# Reshaping a nanobody against a TlpA family protein, one mutant at a time

The target is a TlpA family protein disulfide reductase from Planctomycetota, and the binder is a nanobody. Both are numbered sequentially along the chains shown, not by an antibody scheme.

Target: MPSSLIYAVIASLATTGLVGLSPEPGTQPVEVDATAYATADWPAHNRGRLYAKDMQGKELPVKLGNETWLTEEKDLSGKVLVLDFWATWCGPCIAASPKLEKLQKDHKGNLEVVAISGQGEDEQTVRSWLEKKGDKIGYNHVFDAEQRVYKPLGITGIPHVVVLSTDGVIRWQGNPHEKDFAKIVSQIVSNDPLIKAKNAG

Starting design: QVKLEESGGGLVQAGRSLRLSCAASEHLSSNNAMGWFRQAPGKERESVAVIGWDPDSTSYADSVKGRFTISRDNAKKTLYLQMNSLKPEDTAVYYCAATDEEVSRFDSWGQGTQVTVSS

The two are predicted to dock like this:
């Protein structure tokens, strides 16, 4: 892919009497040279047993955005994404939920967990399950009826998590029950060039 | 490894019903999903129905929705498949399966039971 600039803009405008405009501090577009992603301190390659195609270091094979939101739709741009592939029949997937909730809370503003269902069950089953949980839903849920995201990843066992840096590249994948999972996610957030640039301003 | 043994297969006329059972050799935990799979001659094995620990956490292949019902009795260590309105296309060997406790990947399989639906 050609290099691209990723912008985050806080719309505020101030005039200082110069030709042109000087935005207020914190309102400047956040610019990141795409090559900074190549040199960031990403997690080491996962050497654990992998129940999916090994895509670490590669772009997500399909674009997100065609999934049906089961929770309130949210703008995911500019965030590290934790994609959680799960199903209501998957006990270990459900057991990971508190860990995923904590990650989203701990990295508020910089990270979103997106649970992706559609693995052998229909949307109504998932909606009914979520309804029974009520106020215990602590992160985003979408339904992928065609398994558009799941199938190209070659996933053969769930839970499976994919962690995307803000440029859409898979920086880690594996089982969220792995001992260092939270530390790995924190490393990705801390070293993401866009997030670092936003926090430095 | 849990051992699984299917029963209840046989020859049945189209439009009739069968109930399959699968006995597990050990108690399963809330981490274990169970399922029914089938393989027709010359076809790949396909998922028919899956059930989690919660009896409402079920999934079905489109071809069997509304006709088949999966259930499990955790106290009896038994999985069931109620197959109503059977069609010749349902003819297959039916396998019981269970996931392991860490990854919901179906790793334990029964020997299979033949279901033949005559027209």
């Amino acid at each position: 892919m050609p290099s691209s600039l990723i912008y985050a803009v806080i719309a505020s405008l101030a005039t200082t009497g110069l030709v042109g405009l000087s935005p207020e501090p914190g309102t400047q577009p956040v610019e990141v040279d795409a090559t900074a992603y190549a040199t960031a301190d990403w997690p080491a390659h996962n050497r654990g047993r992998l129940y999916a195609k090994d895509m670490q270091g590669k772009e997500l094979p399909v674009k997100l955005g065609n999934e049906t939101w089961l929770t309130e739709e949210k703008d995911l741009s500019g965030k590290v994404l934790v994609l959680d592939f799960w199903a209501t029949w998957c006990g270990p997937c459900i057991a990971a939920s508190p860990k995923l909730e904590k990650l989203q809370k701990d990295h508020k503003g910089n990270l979103e967990v997106v649970a992706i269902s559609g693995q052998g069950e229909d949307e109504q089953t998932v909606r009914s399950w979520l309804e029974k949980k009520g106020d215990k839903i602590g992160y985003n849920h979408v339904f992928d009826a065609e398994q558009r995201v799941y199938k190209p990843l070659g996933i053969t066992g769930i839970p499976h998590v994919v962690v995307l840096s803000t440029d859409g590249v898979i920086r880690w994948q594996g089982n969220p029950h792995e001992k260092d999972f939270a530390k790995i996610v924190s490393q990705i957030v801390s070293n993401d060039p866009l997030i670092k640039a936003k926090n430095a301003g | 490894q849990v051992k699984l043994e299917e029963s209840g297969g046989g020859l049945v006329q189209a439009g009739r019903s069968l109930r399959l059972s699968c006995a597990a050799s050990e108690h399963l935990s809330s981490n274990n999903a169970m399922g029914w799979f089938r393989q027709a001659p010359g076809k790949e094995r396909e998922s028919v129905a899956v059930i989690g620990w919660d009896p409402d956490s079920t999934s079905y292949a489109d071809s069997v929705k509304g006709r088949f019902t999966i259930s499990r009795d955790n106290a009896k260590k038994t999985l069931y498949l109620q197959m109503n309105s059977l069609k010749p296309e349902d003819t297959a060997v039916y396998y019981c399966a269970a996931t392991d406790e860490e990854v919901s990947r179906f790793d334990s399989w029964g020997q299979g039971t033949q279901v033949t639906v005559s027209s």

Nothing here was measured in a laboratory: every structure, contact and effect on binding is a computed prediction.

## 1. S59W

Does swapping S59 for tryptophan improve binding over the starting design, which is our first working design? No, predicted binding declines, so the starting design stays. S59 sits in the binder's CDR2, where its side chain hydrogen-bonds to the backbone of the target's G120 and packs against E121. The model finds no reliable placement for W59. Tryptophan is far bulkier and cannot replace the serine hydroxyl like for like, which probably costs more than its extra surface returns.

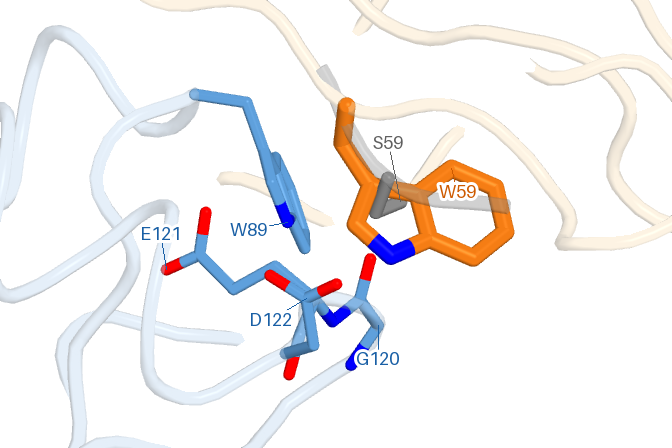
Close-up of S59W, with the old side chain in gray, the new one in orange and target residues W89, G120, E121 and D122 in blue. In every panel, a dashed line is a polar contact in that particular model; the text goes by what most predictions agree on, which may be fewer bonds.

## 2. G52N, T58V and V103Y

Imagine a binder that differs from the working design only by G52N and T58V in CDR2 and V103Y in CDR3. How would its affinity compare? It is predicted to be lower, and the working design is kept. G52 lies lightly against the target's W89, and T58 lightly against E121 and T125. V103 does more, packing on Y51 and G157. None of the three new side chains settles into a trustworthy position, and the larger tyrosine may crowd V103's site. The trio was tested together, so the blame can't be divided.

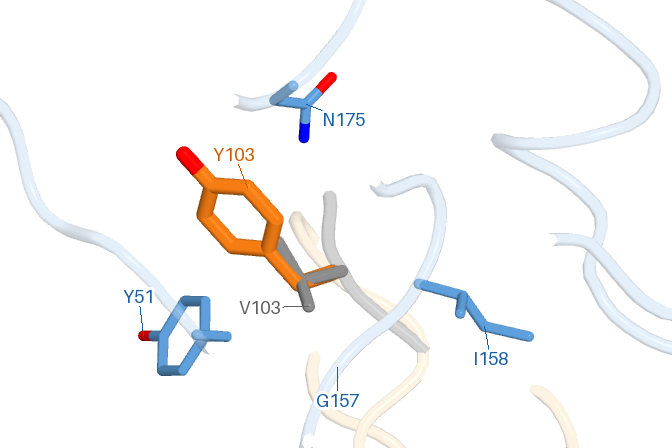
Close-up of V103Y, with target residues Y51, G157, I158 and N175.

## 3. N31W, V50A and S104V

Does a mutant carrying N31W in CDR1, V50A in CDR2 and S104V in CDR3 gain or lose affinity? It loses affinity, by prediction, and is set aside. In the working design, N31 packs on the target's P92 and V50 on W89. S104 packs on W89 and C90, while its backbone pairs with that of I158. The new contacts can't be read with confidence. Trimming V50 to alanine plausibly gives up nonpolar surface against W89, but the other two substitutions could matter just as much.

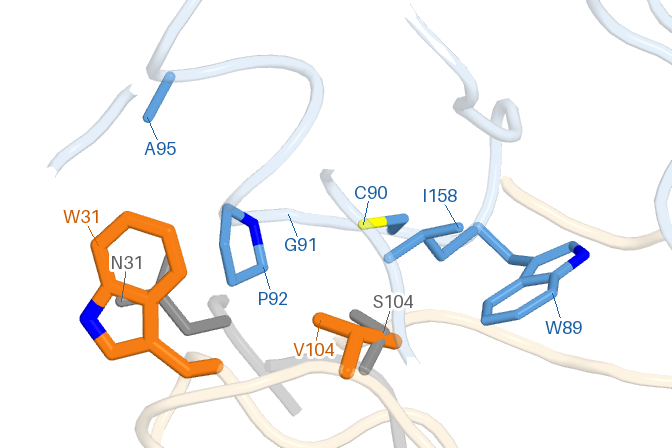
Close-up of S104V and N31W, with target residues W89, C90, G91, P92, A95 and I158.

## 4. S104W

Would one anticipate weaker binding when S104 alone becomes tryptophan? Yes, weaker binding is predicted, and the working design is unchanged. This CDR3 serine is small and already lies close to W89 and C90 of the target, with its backbone bonded to that of I158. The modelled position of W104 is too uncertain to interpret. A likely reason for the decline is size: there may be little room for a large double ring so close to the target.

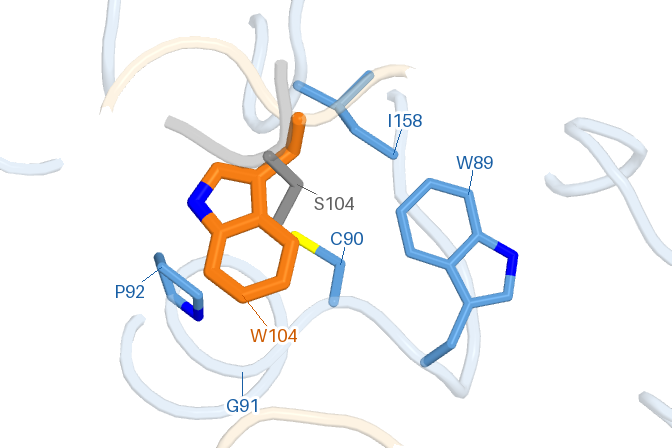
Close-up of S104W, with target residues W89, C90, G91, P92 and I158.

## 5. G52P

Is this binder improved by G52P? It appears not; predicted binding worsens, and glycine remains at this CDR2 position. G52 makes only slight contact with the target's W89, so little direct interaction is at stake. The contacts of P52 are not clear enough to explain the result. Proline is both bulkier and more rigid than glycine, so it may disturb the loop, the neighboring tryptophan or both.

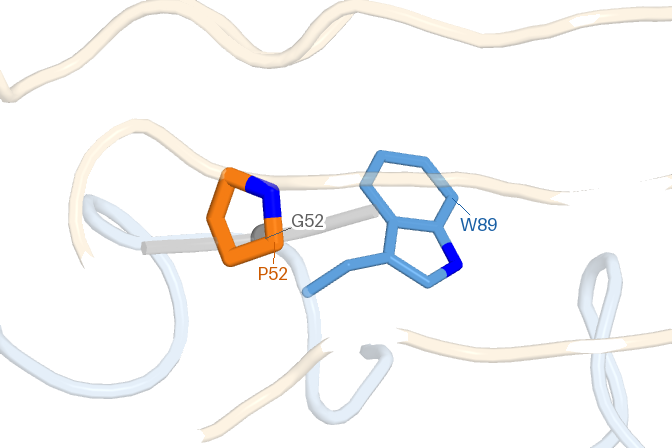
Close-up of G52P, with target residue W89.

## 6. D56L

Is D56L something you'd regret ordering, binding-wise? No, it is predicted to improve binding, and L56 is carried into the working design. D56, in CDR2, forms a salt bridge with the target's K132. Leucine cannot do that, but it still packs on the same lysine. Lysine has a long hydrocarbon stretch below its charge, so nonpolar contact there is reasonable. The prediction suggests that this contact, without a buried charge to pay for, is worth more than the salt bridge.

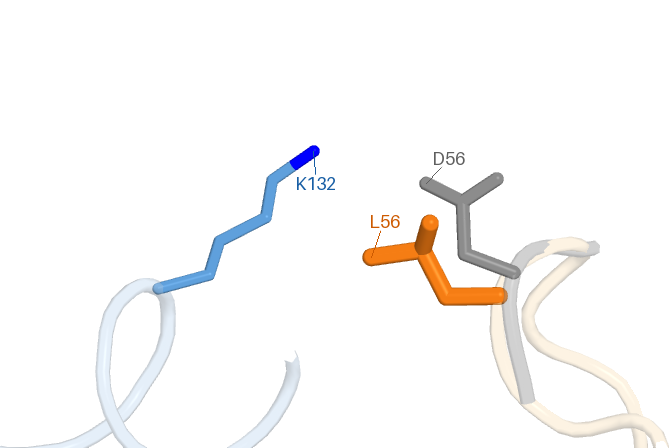
Close-up of D56L, with target residue K132.

## 7. S30Y, D54G and E102R

With L56 in place, does adding S30Y, D54G and E102R improve binding? No, it is predicted to decline by a large margin, and the mutant is dropped. S30, in CDR1, sits lightly against the target's G91. D54, in CDR2, skims W129, and E102, in CDR3, lies near P92, P159 and N175. No dependable new contacts emerge. D54G removes a negative charge from a region of the target that holds K132 and K133, a plausible handicap, though the three effects can't be separated.

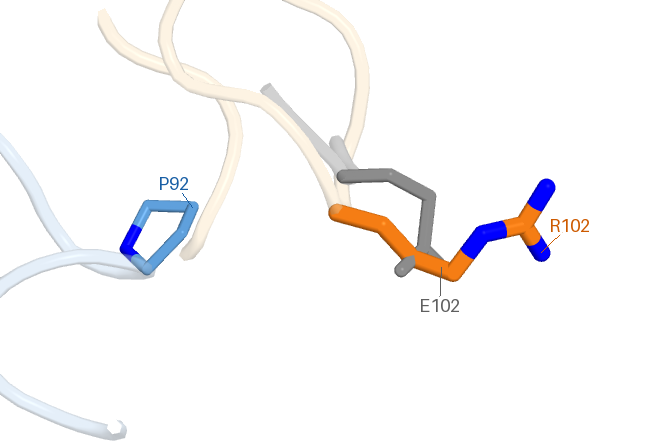
Close-up of E102R, with target residue P92.

## 8. G52K

Imagine the working design with only G52 changed, this time to lysine. How would its affinity compare? Much lower, according to the prediction, so G52 stays. The glycine rests lightly beside the target's W89, and the model can't place K52 with any assurance. A long, charged side chain is probably a poor replacement for a bare glycine next to a large aromatic residue.

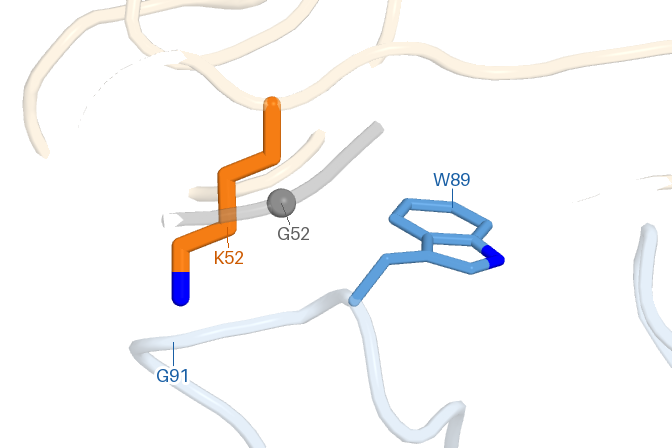
Close-up of G52K, with target residues W89 and G91.

## 9. A33V, I51W and G52R

Does combining A33V in CDR1 with I51W and G52R in CDR2 gain or lose affinity? The mutant is predicted to lose a great deal, and the working design stands. All three original residues face the target's W89: A33 packs on it, while I51 and G52 touch it only lightly. Their replacements are all larger, and none is placed convincingly. Crowding around W89 is a fair inference, but the test doesn't show which substitution does the harm.

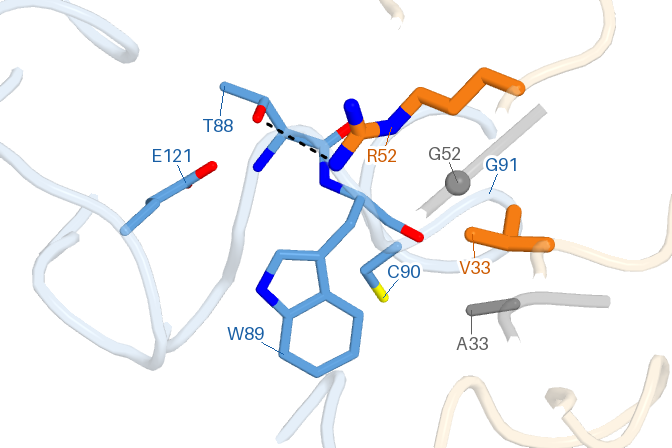
Close-up of G52R and A33V, with target residues T88, W89, C90, G91 and E121.

## 10. T58A

Would one anticipate T58A to bind less well than the working design? No, better binding is predicted, and A58 is carried forward. T58, in CDR2, lightly touches the target's E121 and T125; A58 keeps only the T125 contact. Elsewhere, the side chains of S57 and S59 lose their hydrogen bonds to the backbones of T88 and G120. On contacts alone this looks like a step back, so they don't explain the gain.

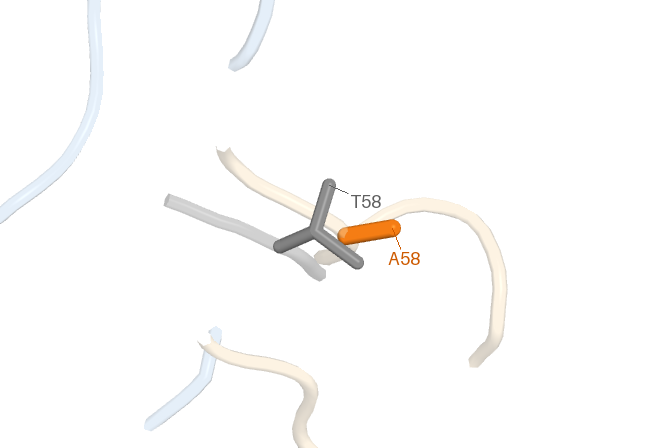
Close-up of T58A, where no target residue is close enough to be drawn.

## 11. A33E

Is the binder improved by A33E? It appears not; predicted binding worsens sharply, and A33 is retained. E33 still packs on the target's W89, and its side chain gains a hydrogen bond to the backbone of G91. V103 also picks up packing on I158. Against that, N31 no longer packs on P92, S57 loses T88, and the salt bridge between the binder's D54 and the target's K133 disappears. The binder's D62 also ends up near the target's D122, which has the same charge. The new bond probably doesn't repay those losses.

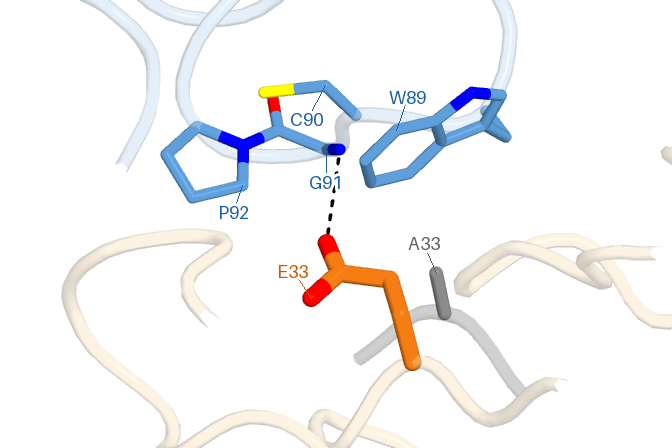
Close-up of A33E, with target residues W89, C90, G91 and P92.

## 12. S104A

Is S104A one to regret ordering? Not really; predicted binding is about the same, and the working design keeps its serine. A104 packs on the target's W89, C90 and I158 just as S104 does, and the backbone bond to I158 survives because it doesn't depend on the side chain. R105 gains a side-chain hydrogen bond to the backbone of T156, with no clear benefit. The serine hydroxyl seems dispensable here.

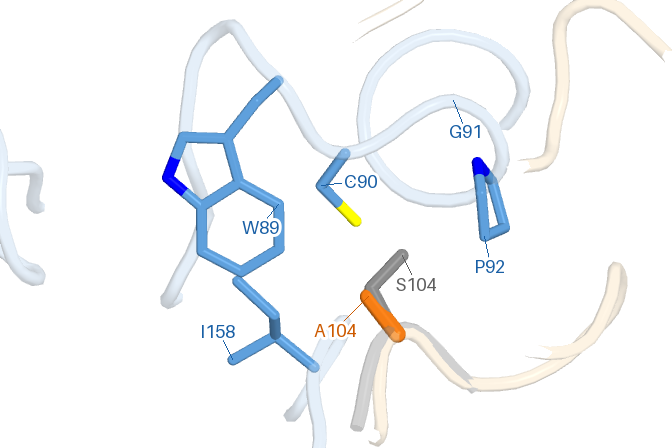
Close-up of S104A, with target residues W89, C90, G91, P92 and I158.

## 13. S57R

Compared with the working design, does S57R improve binding? No, a large decline is predicted, and S57 remains. This small CDR2 residue packs against the target's T88 and W89. The model gives no firm location for R57. Arginine is much longer and carries a charge, so it probably can't reproduce the serine's close fit beside W89.

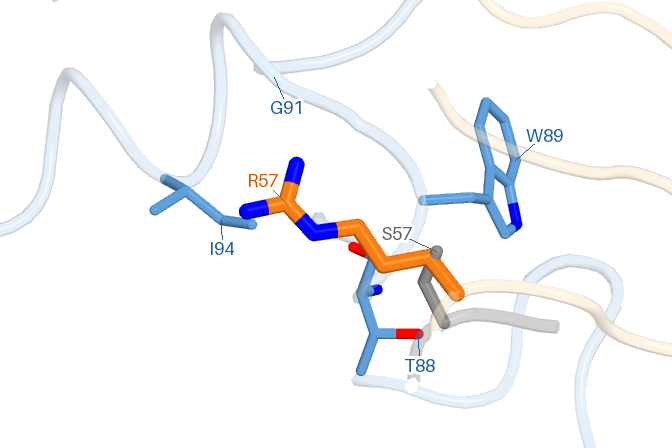
Close-up of S57R, with target residues T88, W89, G91 and I94.

## 14. G52D, E101D and E102N

Picture the working design with G52D in CDR2 and E101D and E102N in CDR3. How would its affinity compare? It is predicted to be much lower, and the mutant goes no further. G52 sits lightly by the target's W89, E101 grazes P92, and E102 grazes P92, P159 and N175. The replacement contacts remain unresolved. Aspartate puts bulk and charge where glycine had neither, a possible contributor, but the two CDR3 substitutions may share the blame.

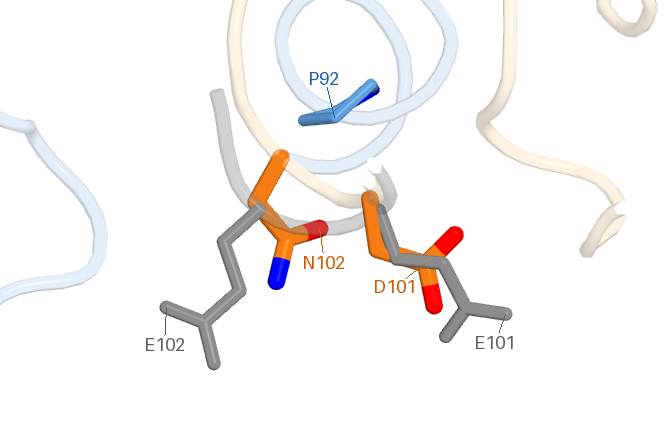
Close-up of E102N and E101D, laid onto the earlier design's pose, with target residue P92.

## 15. S104Y

Does S104Y gain or lose affinity? It loses a lot, by prediction, so S104 stays. The serine packs on the target's W89, C90 and I158, and its backbone bonds to that of I158. Where Y104 would sit is unclear. Alanine was tolerated at this position, while tyrosine, like tryptophan before it, is not, which points to a limit on size.

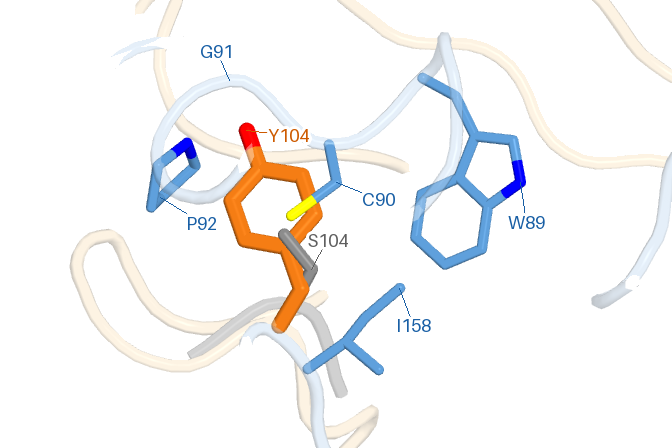
Close-up of S104Y, with target residues W89, C90, G91, P92 and I158.

## 16. E101L

Should one anticipate weaker binding from E101L? Yes, predicted binding is weaker, and the glutamate is kept. E101, in CDR3, makes only marginal contact with the target's P92, and L101 does the same. Leucine removes a charge and adds a nonpolar side chain without gaining any real packing. The contacts are too alike to account for the decline.

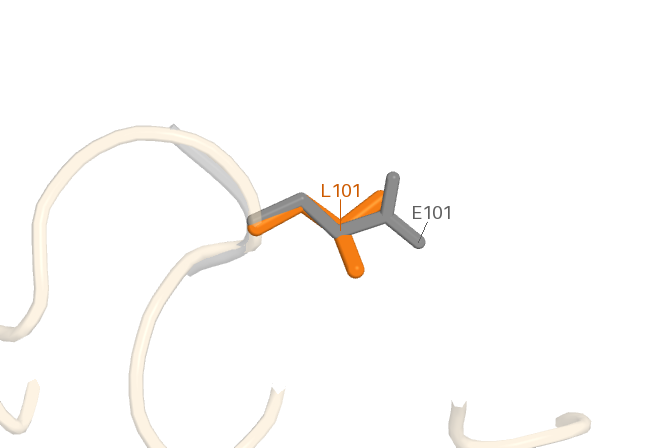
Close-up of E101L, where no target residue is close enough to be drawn.

## 17. L56Y

Is the binder improved by replacing L56 with tyrosine? It appears not; binding is predicted to worsen, and L56 stays. Both side chains pack on the target's K132, so the listed contacts don't separate them. Tyrosine is larger and carries a polar hydroxyl, and perhaps it fits less comfortably than the compact, fully nonpolar leucine.

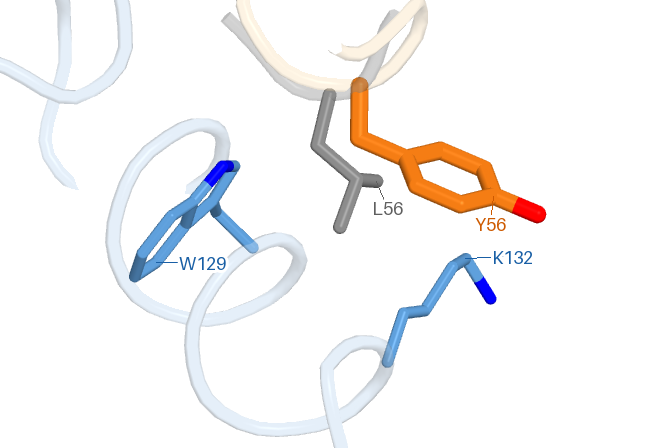
Close-up of L56Y, with the old binder laid onto the new pose and target residues W129 and K132.

## 18. D100G, E101P and S104A

Would you regret ordering D100G, E101P and S104A together, all in CDR3? No, the combination is predicted to improve binding, and it becomes the working design. D100 has no steady contact with the target, and neither does G100. P101 grazes P92 as E101 did, and A104 keeps the packing and backbone bond of S104. Since S104A alone changed nothing, the gain probably involves D100G, E101P or both. Glycine and proline alter a loop's flexibility, which may matter here, but the contacts don't show it.

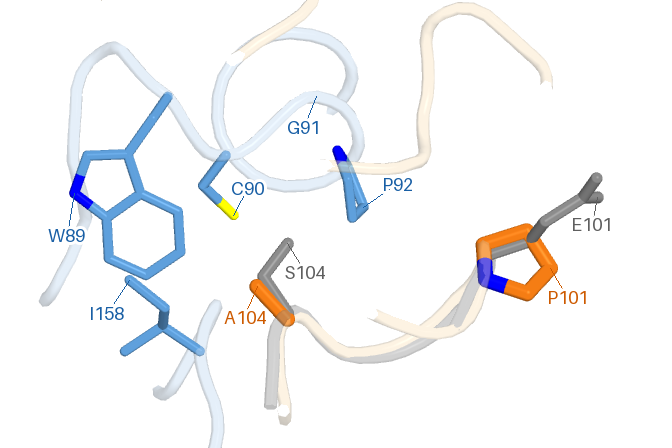
Close-up of S104A and E101P, with target residues W89, C90, G91, P92 and I158.

## What this target wants from a binder

The last mutant is the best design overall, and its predicted binding is far better than that of the starting design. It carries D56L, T58A, D100G, E101P and S104A.

Final design: QVKLEESGGGLVQAGRSLRLSCAASEHLSSNNAMGWFRQAPGKERESVAVIGWDPLSASYADSVKGRFTISRDNAKKTLYLQMNSLKPEDTAVYYCAATGPEVARFDSWGQGTQVTVSS

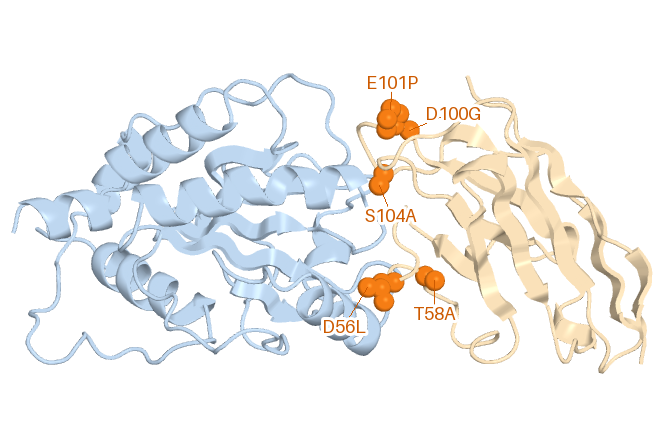
The whole final complex, with the target in pale blue, the binder in pale orange and the side chains that differ from the start shown as orange spheres.

The predictions favor a close, mostly small-residue fit around the target's W89. A33, V50, S57, A104 and F106 all pack on it. At 104, serine and alanine serve equally well, while tryptophan and tyrosine are too much. Glutamate at 33 and arginine at 57 are strongly disfavored. Position 52 is best left as glycine: proline and lysine each weaken predicted binding alone, and asparagine, arginine and aspartate appear only in losing combinations.

Near K132, a compact nonpolar side chain is favored: leucine at 56 outperforms both aspartate and tyrosine. Charge still has a place nearby, where the binder's D54 pairs with K133 and its K65 with D122. Losing D54 coincided with large declines, though never in isolation.

At the edges, S59 should stay small rather than become tryptophan, and alanine is preferred to threonine at 58. N31 packing on P92, and V103 on Y51 and G157, look worth keeping, but their replacements were tested only in groups. In CDR3, leucine at 101 is unfavorable, whereas proline works alongside G100 and A104; whether it would work alone remains open.